The target is a MazG-related protein, or possibly one domain of it: MHHLAVQWIVGLLRDRNIPFLICGGLAAKGYGSERDLNDIDLFVPGECFWSVVEAGQKFVSKAAAHRREEGWDLTYVQFKYEGVKVEVGSSDGPRIFDANRQTWVPLSIDFSRYATVSLLGIELPLMLKEDLVHYKTALSRPVDIEDVCAIRESE

The starting design is an 88-residue minibinder: RPLKIPIALIPVFEAEAKALAEAEGYELKLFYKDDPENAFYAAGLRDEGGKEYFFDITDKYKADTEEEAREAAREFFEDALEEIKERQ

Backbone model:
């Protein structure tokens, strides 16, 4: 079912020439993480976010909004497609709570920094490994630590 | 499941909120769905520089009459401006 949700969101974005970066658990799987995939997570440019919400309106399951939850401070929308949650974040001003510094730090999303990896039969632009490991290390939630460890072990 | 502002009153809420937003230099759009499984209600504000602010208001403001919908819109916009200032 994840492949159907990924096909759907990628098709929506590519048809509209909207750049994006896969992050979270799917990106971690691309670099060697073995834990079960839950949500599909990605970023789009802030200037494109409004149009992504409009285009995916039929499938919105959590309203587009600025939220501060689970170590993230960002604007995002949640879609649900074929039973899979797809979360699209805006690159405009996301911050993460850095567990080591005990403070909120900005997260810079650079759409020119990616690795093309084939996952679920689709060529996907993943956030670069170094950038992915960096933000997961800062967040330090149990699943983030698991992903970082698995990625390092597969090197 | 039911929106706190009934669908019939959303145009009243939107008209008031848009008027307030325009007076302060913002474009406002409502994003809403009246769906048995996924009812939601959000407001997007865009300033003159193109910066965008999104608010989930699904469960935040209640209205049973047109006057209450206008009141809710004023309350929403005051809250939104305060949040925008704090983020700057």
């Amino acid at each position: 079912m994840h492949h159907l949700a990924v096909q759907w969101i990628v098709g929506l974005l590519r048809d509209r020439n909207i750049p994006f970066l896969i992050c979270g658990g799917l990106a971690a799987k691309g670099y060697g993480s073995e834990r079960d995939l839950n949500d599909i997570d990605l970023f789009v440019p802030g200037e494109c976010f409004w149009s992504v919400v409009e285009a995916g309106q039929k499938f919105v399951s959590k309203a587009a909004a600025h939220r501060r939850e689970e170590g993230w401070d960002l604007t995002y929308v949640q879609f649900k497609y074929e039973g899979v949650k797809v979360e699209v974040g805006s690159s405009d001003g996301p911050r993460i709570f850095d567990a080591n510094r005990q403070t909120w730090v900005p997260l810079s999303i650079d759409f020119s920094r990616y690795a093309t990896v084939s996952l679920l039969g689709i060529e996907l632009p993943l956030m670069l490994k170094e950038d992915l490991v960096h933000y997961k290390t800062a967040l330090s939630r149990p699943v983030d630590i698991e992903d970082v460890c698995a990625i390092r072990e597969s090197e | 499941r039911p929106l706190k502002i009934p669908i019939a009153l959303i145009p009243v809420f939107e008209a008031e909120a848009k008027a307030l937003a325009e007076a302060e230099g913002y474009e406002l759009k409502l994003f809403y769905k009246d769906d048995p499984e996924n009812a939601f209600y959000a407001a997007g504000l865009r300033d003159e520089g193109g910066k965008e602010y999104f608010f989930d208001i699904t469960d935040k403001y209640k209205a049973d009459t047109e006057e209450e919908a206008r009141e809710a819109a004023r309350e929403f916009f005051e809250d939104a401006l305060e949040e925008i200032k704090e983020r700057q």

The site on the target runs from a helix carrying Phe49, Trp50, Val53, Glu54, Gln57 and Lys58, through a loop containing Val60, Ser61, Ala63 and Ala64, into a strand bearing Ala65, His66 and Arg67. The target's Thr75, Lys80 and Asp92 lie nearby. The binder faces this surface mainly with three strands, along with a loop and its second helix.

Every structure here is a model, and each effect on binding is calculated, not measured in the laboratory. Edits are always to the binder, and each design is compared with the parent, the best design up to that point.

The first edit is Gly44Val, in the binder's second strand, where the glycine only grazes the target's Trp50. The result is a large predicted loss. The model cannot place this design on the target with confidence, so its contacts are unknown. One possibility is that the lack of a side chain leaves room for the tryptophan, and a branched valine crowds it.

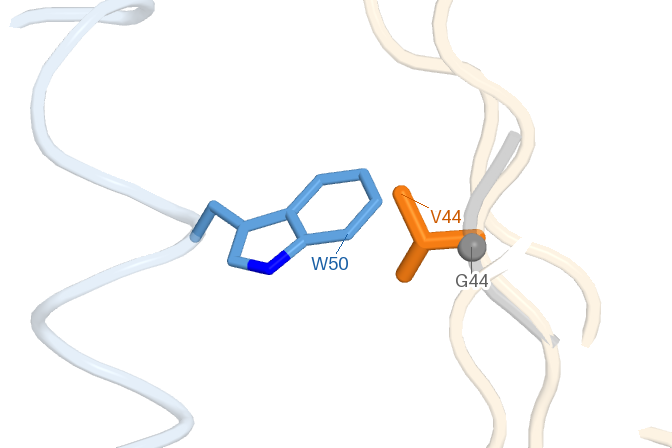
Gly44Val laid onto the parent's pose near Trp50, with the old residue in gray, the new side chain in orange and the target in blue. Throughout, dashed lines are the polar contacts of just the one model drawn; only those that persist from model to model count as bonds in the text.

Arg46Val shortens a side chain on the same strand that lies against the target's Trp50. By the model, this design is far less likely to bind. Valine makes no lasting contact with the target. Arginine's long chain and flat, charged tip suit an aromatic ring, and valine probably cannot reach it.

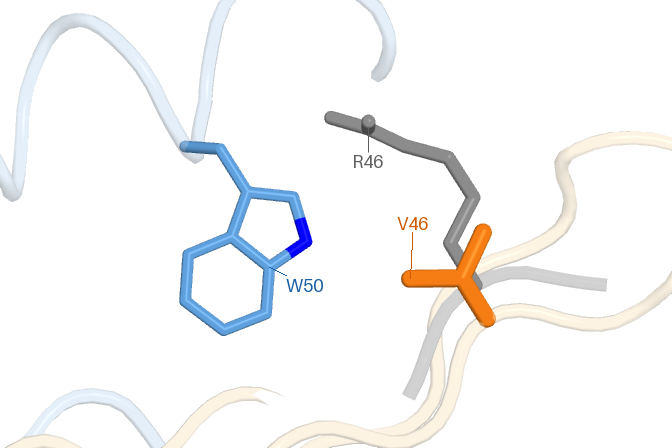
Arg46Val and the target's Trp50.

Phe40Tyr adds a hydroxyl to a second-strand ring that rests on the target's Val60 and Ala63. This brings a predicted gain. Tyrosine keeps both contacts and adds a hydrogen bond to the backbone of the target's Gln57, so the benefit likely comes from gaining a polar partner without giving up nonpolar packing. This design becomes the parent.

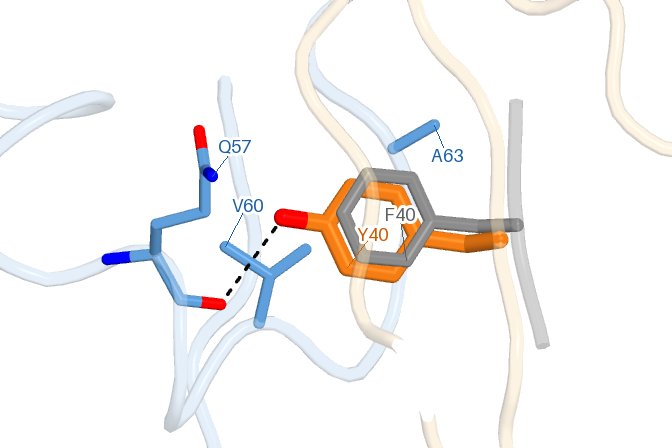
Phe40Tyr with the target's Gln57, Val60 and Ala63.

Glu66Ala changes a residue in the binder's second helix that has no persistent contact with the target. The model finds the design less likely to bind. Alanine makes no contact either, so the interface does not explain the loss, though an effect on the binder's fold or overall charge is possible. The parent stays.

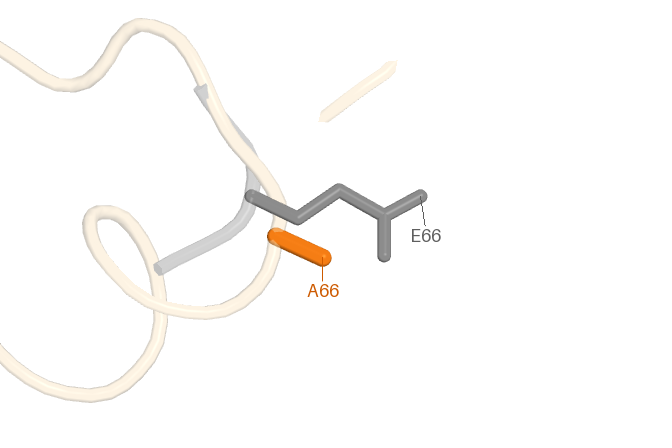
Glu66Ala, with no target residue close enough to be drawn.

Asn38Asp+Tyr41Ile+Ala42Ser alters a loop and the second strand. In the parent, Asn38 brushes the target's Val60 and Ser61, Tyr41 brushes its Ala63, and Ala42 sits against its Ala64. Together the edits give a large predicted gain. Asp38 settles against the target's Ser61 and forms a salt bridge with its Lys80. Ser42 contacts both alanines and hydrogen bonds to the backbone of Ala64, while Ile41 stays marginal. The new polar bonds are plausible causes, but no single edit can be credited. All three are carried forward in the new parent.

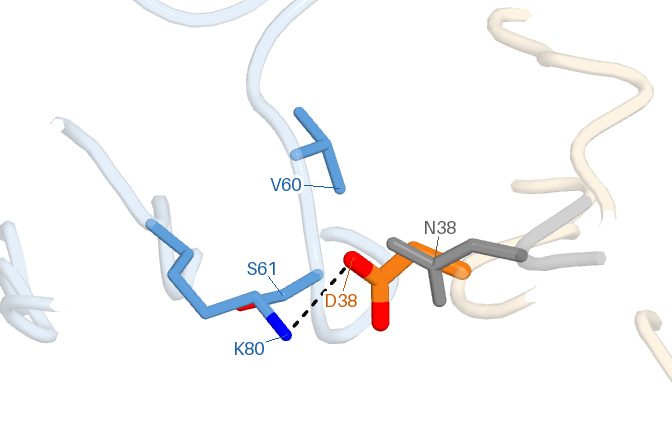
Asn38Asp with the target's Val60, Ser61 and Lys80.

Lys33Arg swaps one positive side chain for another in the first strand, where lysine leans on the target's Lys58 and hydrogen bonds to the backbone at Lys58 and Val60. Predicted binding is essentially unchanged. Arginine makes the same contacts, although the binder's Lys29 stops nestling against the target's Glu54. Either long donor seems able to serve these backbone carbonyls, and the parent keeps its lysine.

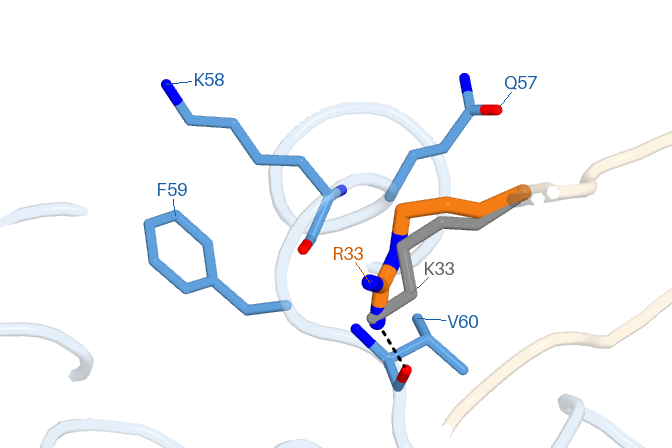
Lys33Arg beside the target's Gln57, Lys58, Phe59 and Val60.

Phe31Met replaces a first-strand ring that covers Trp50, Val53, Glu54 and Gln57 on the target's helix. A predicted loss follows. Methionine reaches the same residues, but packing is lost elsewhere, between the binder's Lys29, Ser42 and Arg46 and the target's Glu54, Ala64 and Trp50, respectively. A flexible chain may support this patch less well than a rigid ring.

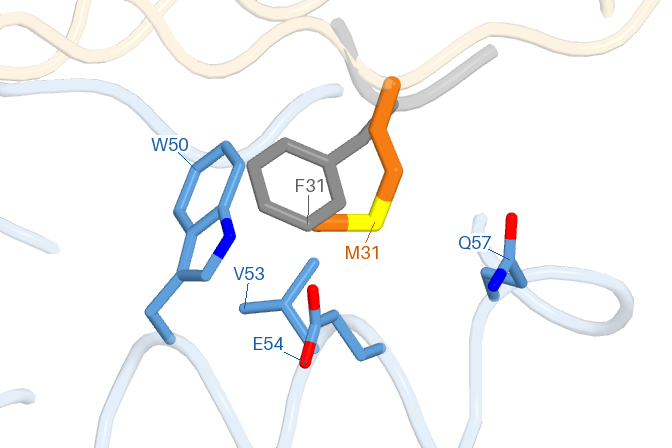
Phe31Met against the target's Trp50, Val53, Glu54 and Gln57.

Next comes Lys51Arg+Asp56Ser+Arg87Thr. On the third strand, Lys51 forms a salt bridge with the target's Asp92, while Asp56 forms one with its Arg67 and touches its Ala63. Arg87, in the second helix, lies against the target's His66 and hydrogen bonds to it. This design is less likely to bind, by the model. Arg51 and Ser56 make only glancing contacts, Thr87 makes none that lasts, and Ser42 slips off the target's Ala64. Losing the salt bridges and the histidine contact could account for the result, in unknown proportions.

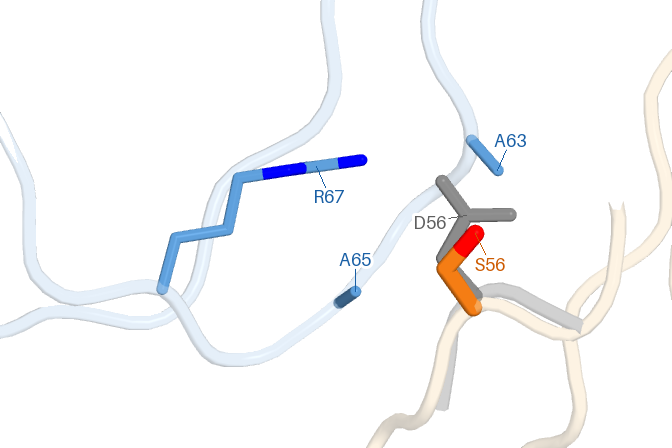
Asp56Ser near the target's Ala63, Ala65 and Arg67.

Phe54Lys+Phe55Tyr+Arg87Gln involves the same two elements. The binder's Phe54 sits among the target's Phe49, Trp50, Ala64, Ala65 and Thr75, and its backbone hydrogen bonds to that of His66. Phe55 skims the target's Ala64 and Ala65, and Arg87 holds its His66. The predicted loss is large. Lys54 keeps the backbone bond and most of the neighbors, except Ala64, but brings a charge into largely nonpolar surroundings. Tyr55 stays peripheral, Gln87 hardly reaches the histidine, and the binder's Lys29 and Phe31 lose some packing. The lysine is a likely culprit, though it is not tested alone.

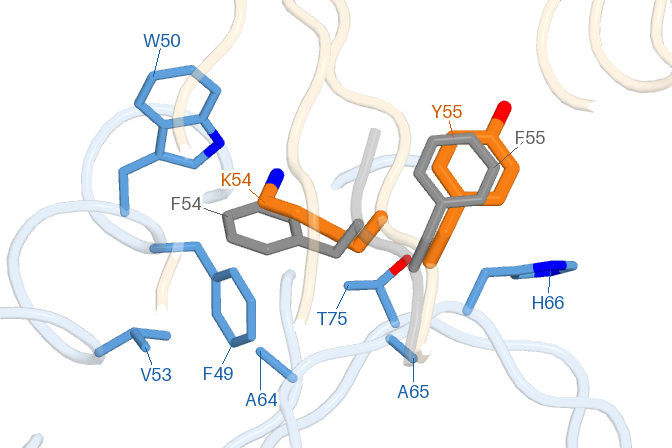
Phe54Lys and Phe55Tyr with the target's Phe49, Trp50, Ala64, Ala65, His66 and Thr75.

Glu83Gln removes a charge from the second helix, at a residue in faint contact with the target's His66. The model sees no real gain or loss. Glutamine has no stable contact, which suggests that the glutamate's light touch contributes little. The edit is not kept.

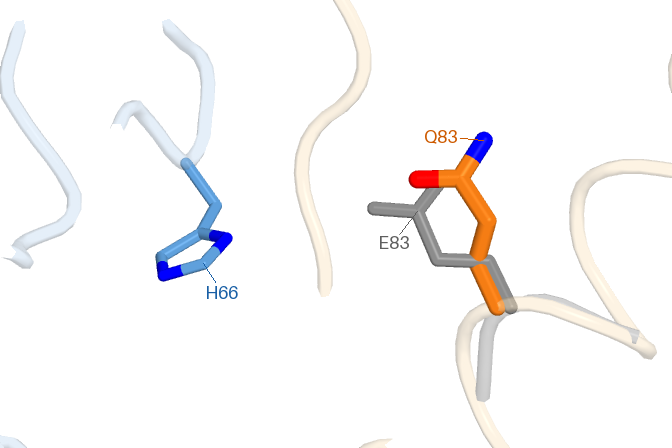
Glu83Gln and the target's His66.

Tyr32Thr+Phe55Met+Asp56Pro spans the first and third strands. Tyr32 lightly touches the target's Gln57, Phe55 skims its Ala64 and Ala65, and Asp56 meets its Ala63 and pairs with its Arg67. The design comes out far less likely to bind in the model. Thr32 makes a backbone hydrogen bond to Gln57 and Met55 remains marginal, while Pro56 rests on Ala65 with no salt bridge. The binder's Asp38 also loses the target's Ser61 and Lys80, and Lys33 loses its bond to the target's Lys58. Proline lacks both a charge and a backbone NH and may distort the strand, but the other edits could share the blame.

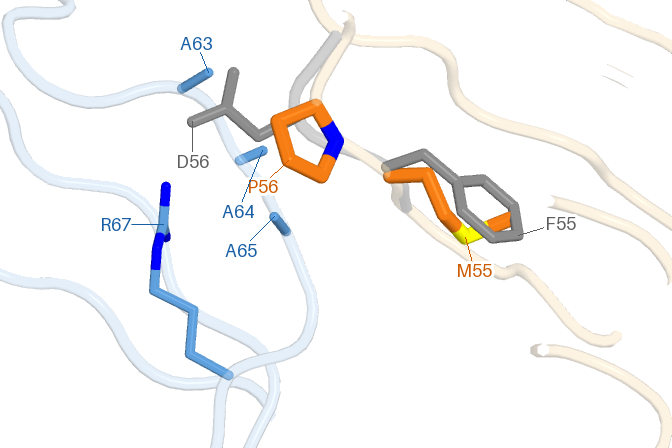
Asp56Pro and Phe55Met with the target's Ala63, Ala64, Ala65 and Arg67.

Glu52Ala trims a third-strand residue that lies against the target's Trp50. Predicted binding holds about level. Alanine still touches the tryptophan, suggesting that the part nearest the backbone supplies the useful contact and the carboxylate is dispensable. The binder's Lys29 again loses its packing with the target's Glu54, at no evident cost. The parent is unchanged.

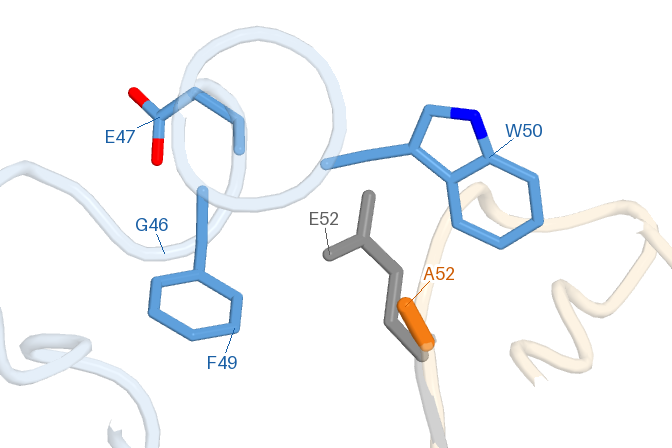
Glu52Ala near the target's Gly46, Glu47, Phe49 and Trp50.

Phe31Tyr+Asp38Asn+Glu52Tyr edits the ring covering the target's helix, the aspartate engaging its Ser61 and Lys80, and the glutamate beside its Trp50. The outcome is a predicted loss. Tyr31 adds a hydrogen bond to Trp50, and Tyr52 spreads over the target's Gly46, Phe49 and Trp50, bonding to the Gly46 backbone and to Ser90. However, neutral Asn38 keeps Ser61 but loses the salt bridge, and the binder's Lys29, Lys33 and Ser42 each give up some packing. The missing charge pair may contribute, and added hydrogen bonds evidently do not guarantee a better prediction.

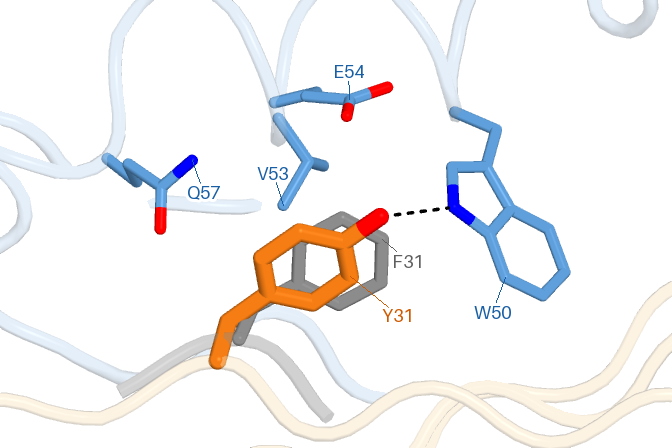
Phe31Tyr with the target's Trp50, Val53, Glu54 and Gln57.

In Phe31Tyr+Lys33Ile+Ile41Met, the same ring changes along with the lysine that bonds to the target's backbone at Lys58 and Val60, and the isoleucine that brushes its Ala63. By the model, binding becomes much less likely. Tyr31 bonds to the target's Trp50 but leaves Gln57, Ile33 only grazes Gln57, and Met41 stays marginal. The binder's Asp38 also loses both its partners. Isoleucine's side chain cannot donate hydrogen bonds as lysine and arginine do, which may loosen this end of the interface, although the edits cannot be separated.

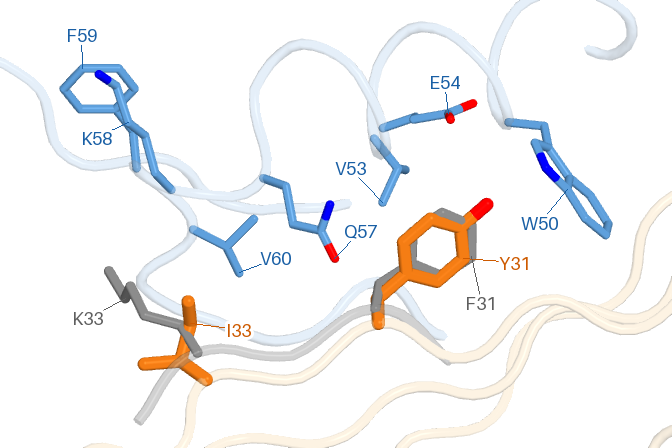
Phe31Tyr and Lys33Ile along the target's Trp50, Val53, Glu54, Gln57, Lys58 and Val60.

Phe31Trp enlarges the ring lying over the target's Trp50, Val53, Glu54 and Gln57. The design is about as likely to bind as the parent, by the model. Tryptophan keeps those contacts, while the binder's Lys29 and Ser42 lose some packing and Arg87 loses its hydrogen bond. Taken with the methionine result, this suggests that the position favors an aromatic face, with no benefit from extra size. Phenylalanine stays.

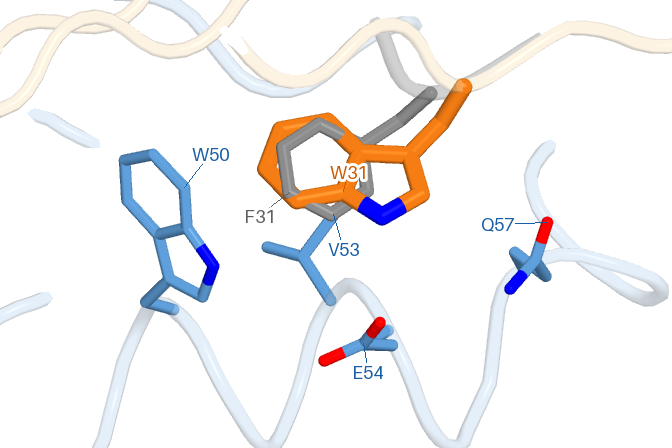
Phe31Trp against the target's Trp50, Val53, Glu54 and Gln57.

Phe54Ile places a branched aliphatic side chain where the binder's ring meets the target's Phe49, Trp50, Ala64, Ala65 and Thr75. It produces a large predicted loss. Isoleucine has the same neighbors and keeps the backbone bond to the target's His66. Elsewhere, the binder's Glu27 gains contact with Trp50, Asp38 loses its salt bridge, and Ser42 leaves Ala63. Since both isoleucine and the earlier lysine-bearing design fare poorly, the site probably needs the shape of a flat ring as well as nonpolar character.

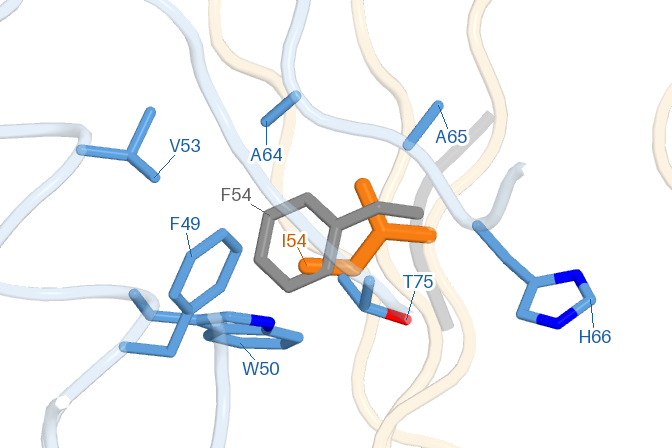
Phe54Ile among the target's Phe49, Trp50, Ala64, Ala65, His66 and Thr75.

Asp38Asn+Ile41Phe+Ser42Ala changes the aspartate that engages the target's Ser61 and Lys80, the isoleucine near its Ala63, and the serine that contacts Ala63 and bonds to Ala64. The model rates this design far less likely to bind. Asn38 and Ala42 make only faint contacts, Phe41 has no lasting one, and Arg87 loses its hydrogen bond to the target's His66. This nearly reverses the earlier edits at these positions and supports their value as a group, without showing which matters most.

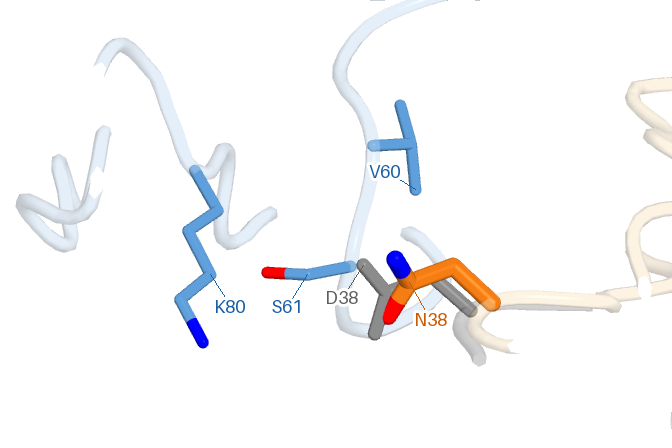
Asp38Asn with the target's Val60, Ser61 and Lys80.

The best design overall carries Asn38Asp+Phe40Tyr+Tyr41Ile+Ala42Ser. It has a confidently modelled interface and shows a large predicted gain over the start.

Its sequence is: RPLKIPIALIPVFEAEAKALAEAEGYELKLFYKDDPEDAYISAGLRDEGGKEYFFDITDKYKADTEEEAREAAREFFEDALEEIKERQ

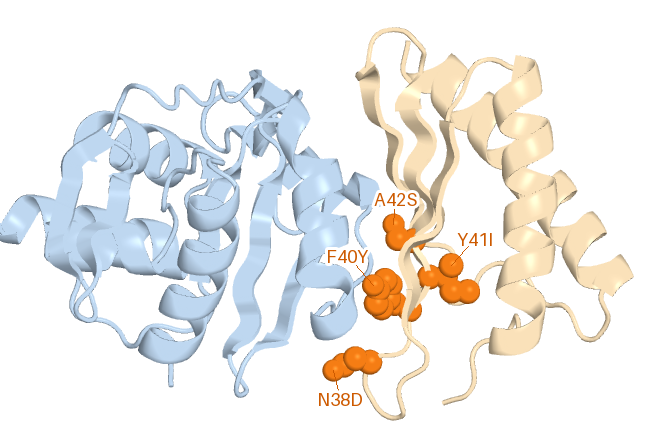
The whole final complex, with the target in pale blue, the binder in pale orange and the side chains that differ from the start as orange spheres.

Against this target, the predictions favor a binder that surrounds the target's Trp50 with flat and long side chains. That means phenylalanine at binder position 54, phenylalanine or tryptophan at 31, and arginine at 46, with glycine retained at 44. Position 52 can be as small as alanine.

Along the target's loop and the end of its helix, the predictions favor side chains that hydrogen bond to its backbone: tyrosine at binder position 40, lysine or arginine at 33, and serine at 42. Around these, the best design pairs Asp38 with the target's Lys80, Asp56 with Arg67, Lys51 with Asp92 and Lys29 with Glu54, and sets Arg87 against His66. The evidence for positions 38, 41, 42, 51, 56 and 87 comes only from combined edits, and position 29 is never edited.

The edits to avoid, by the model, are valine at 44 or 46, nonaromatic replacements at 31 or 54, and combinations that remove the salt bridges or backbone-directed hydrogen bonds, including the one with proline at 56. Glu66 is also worth keeping, although its contacts give no reason why.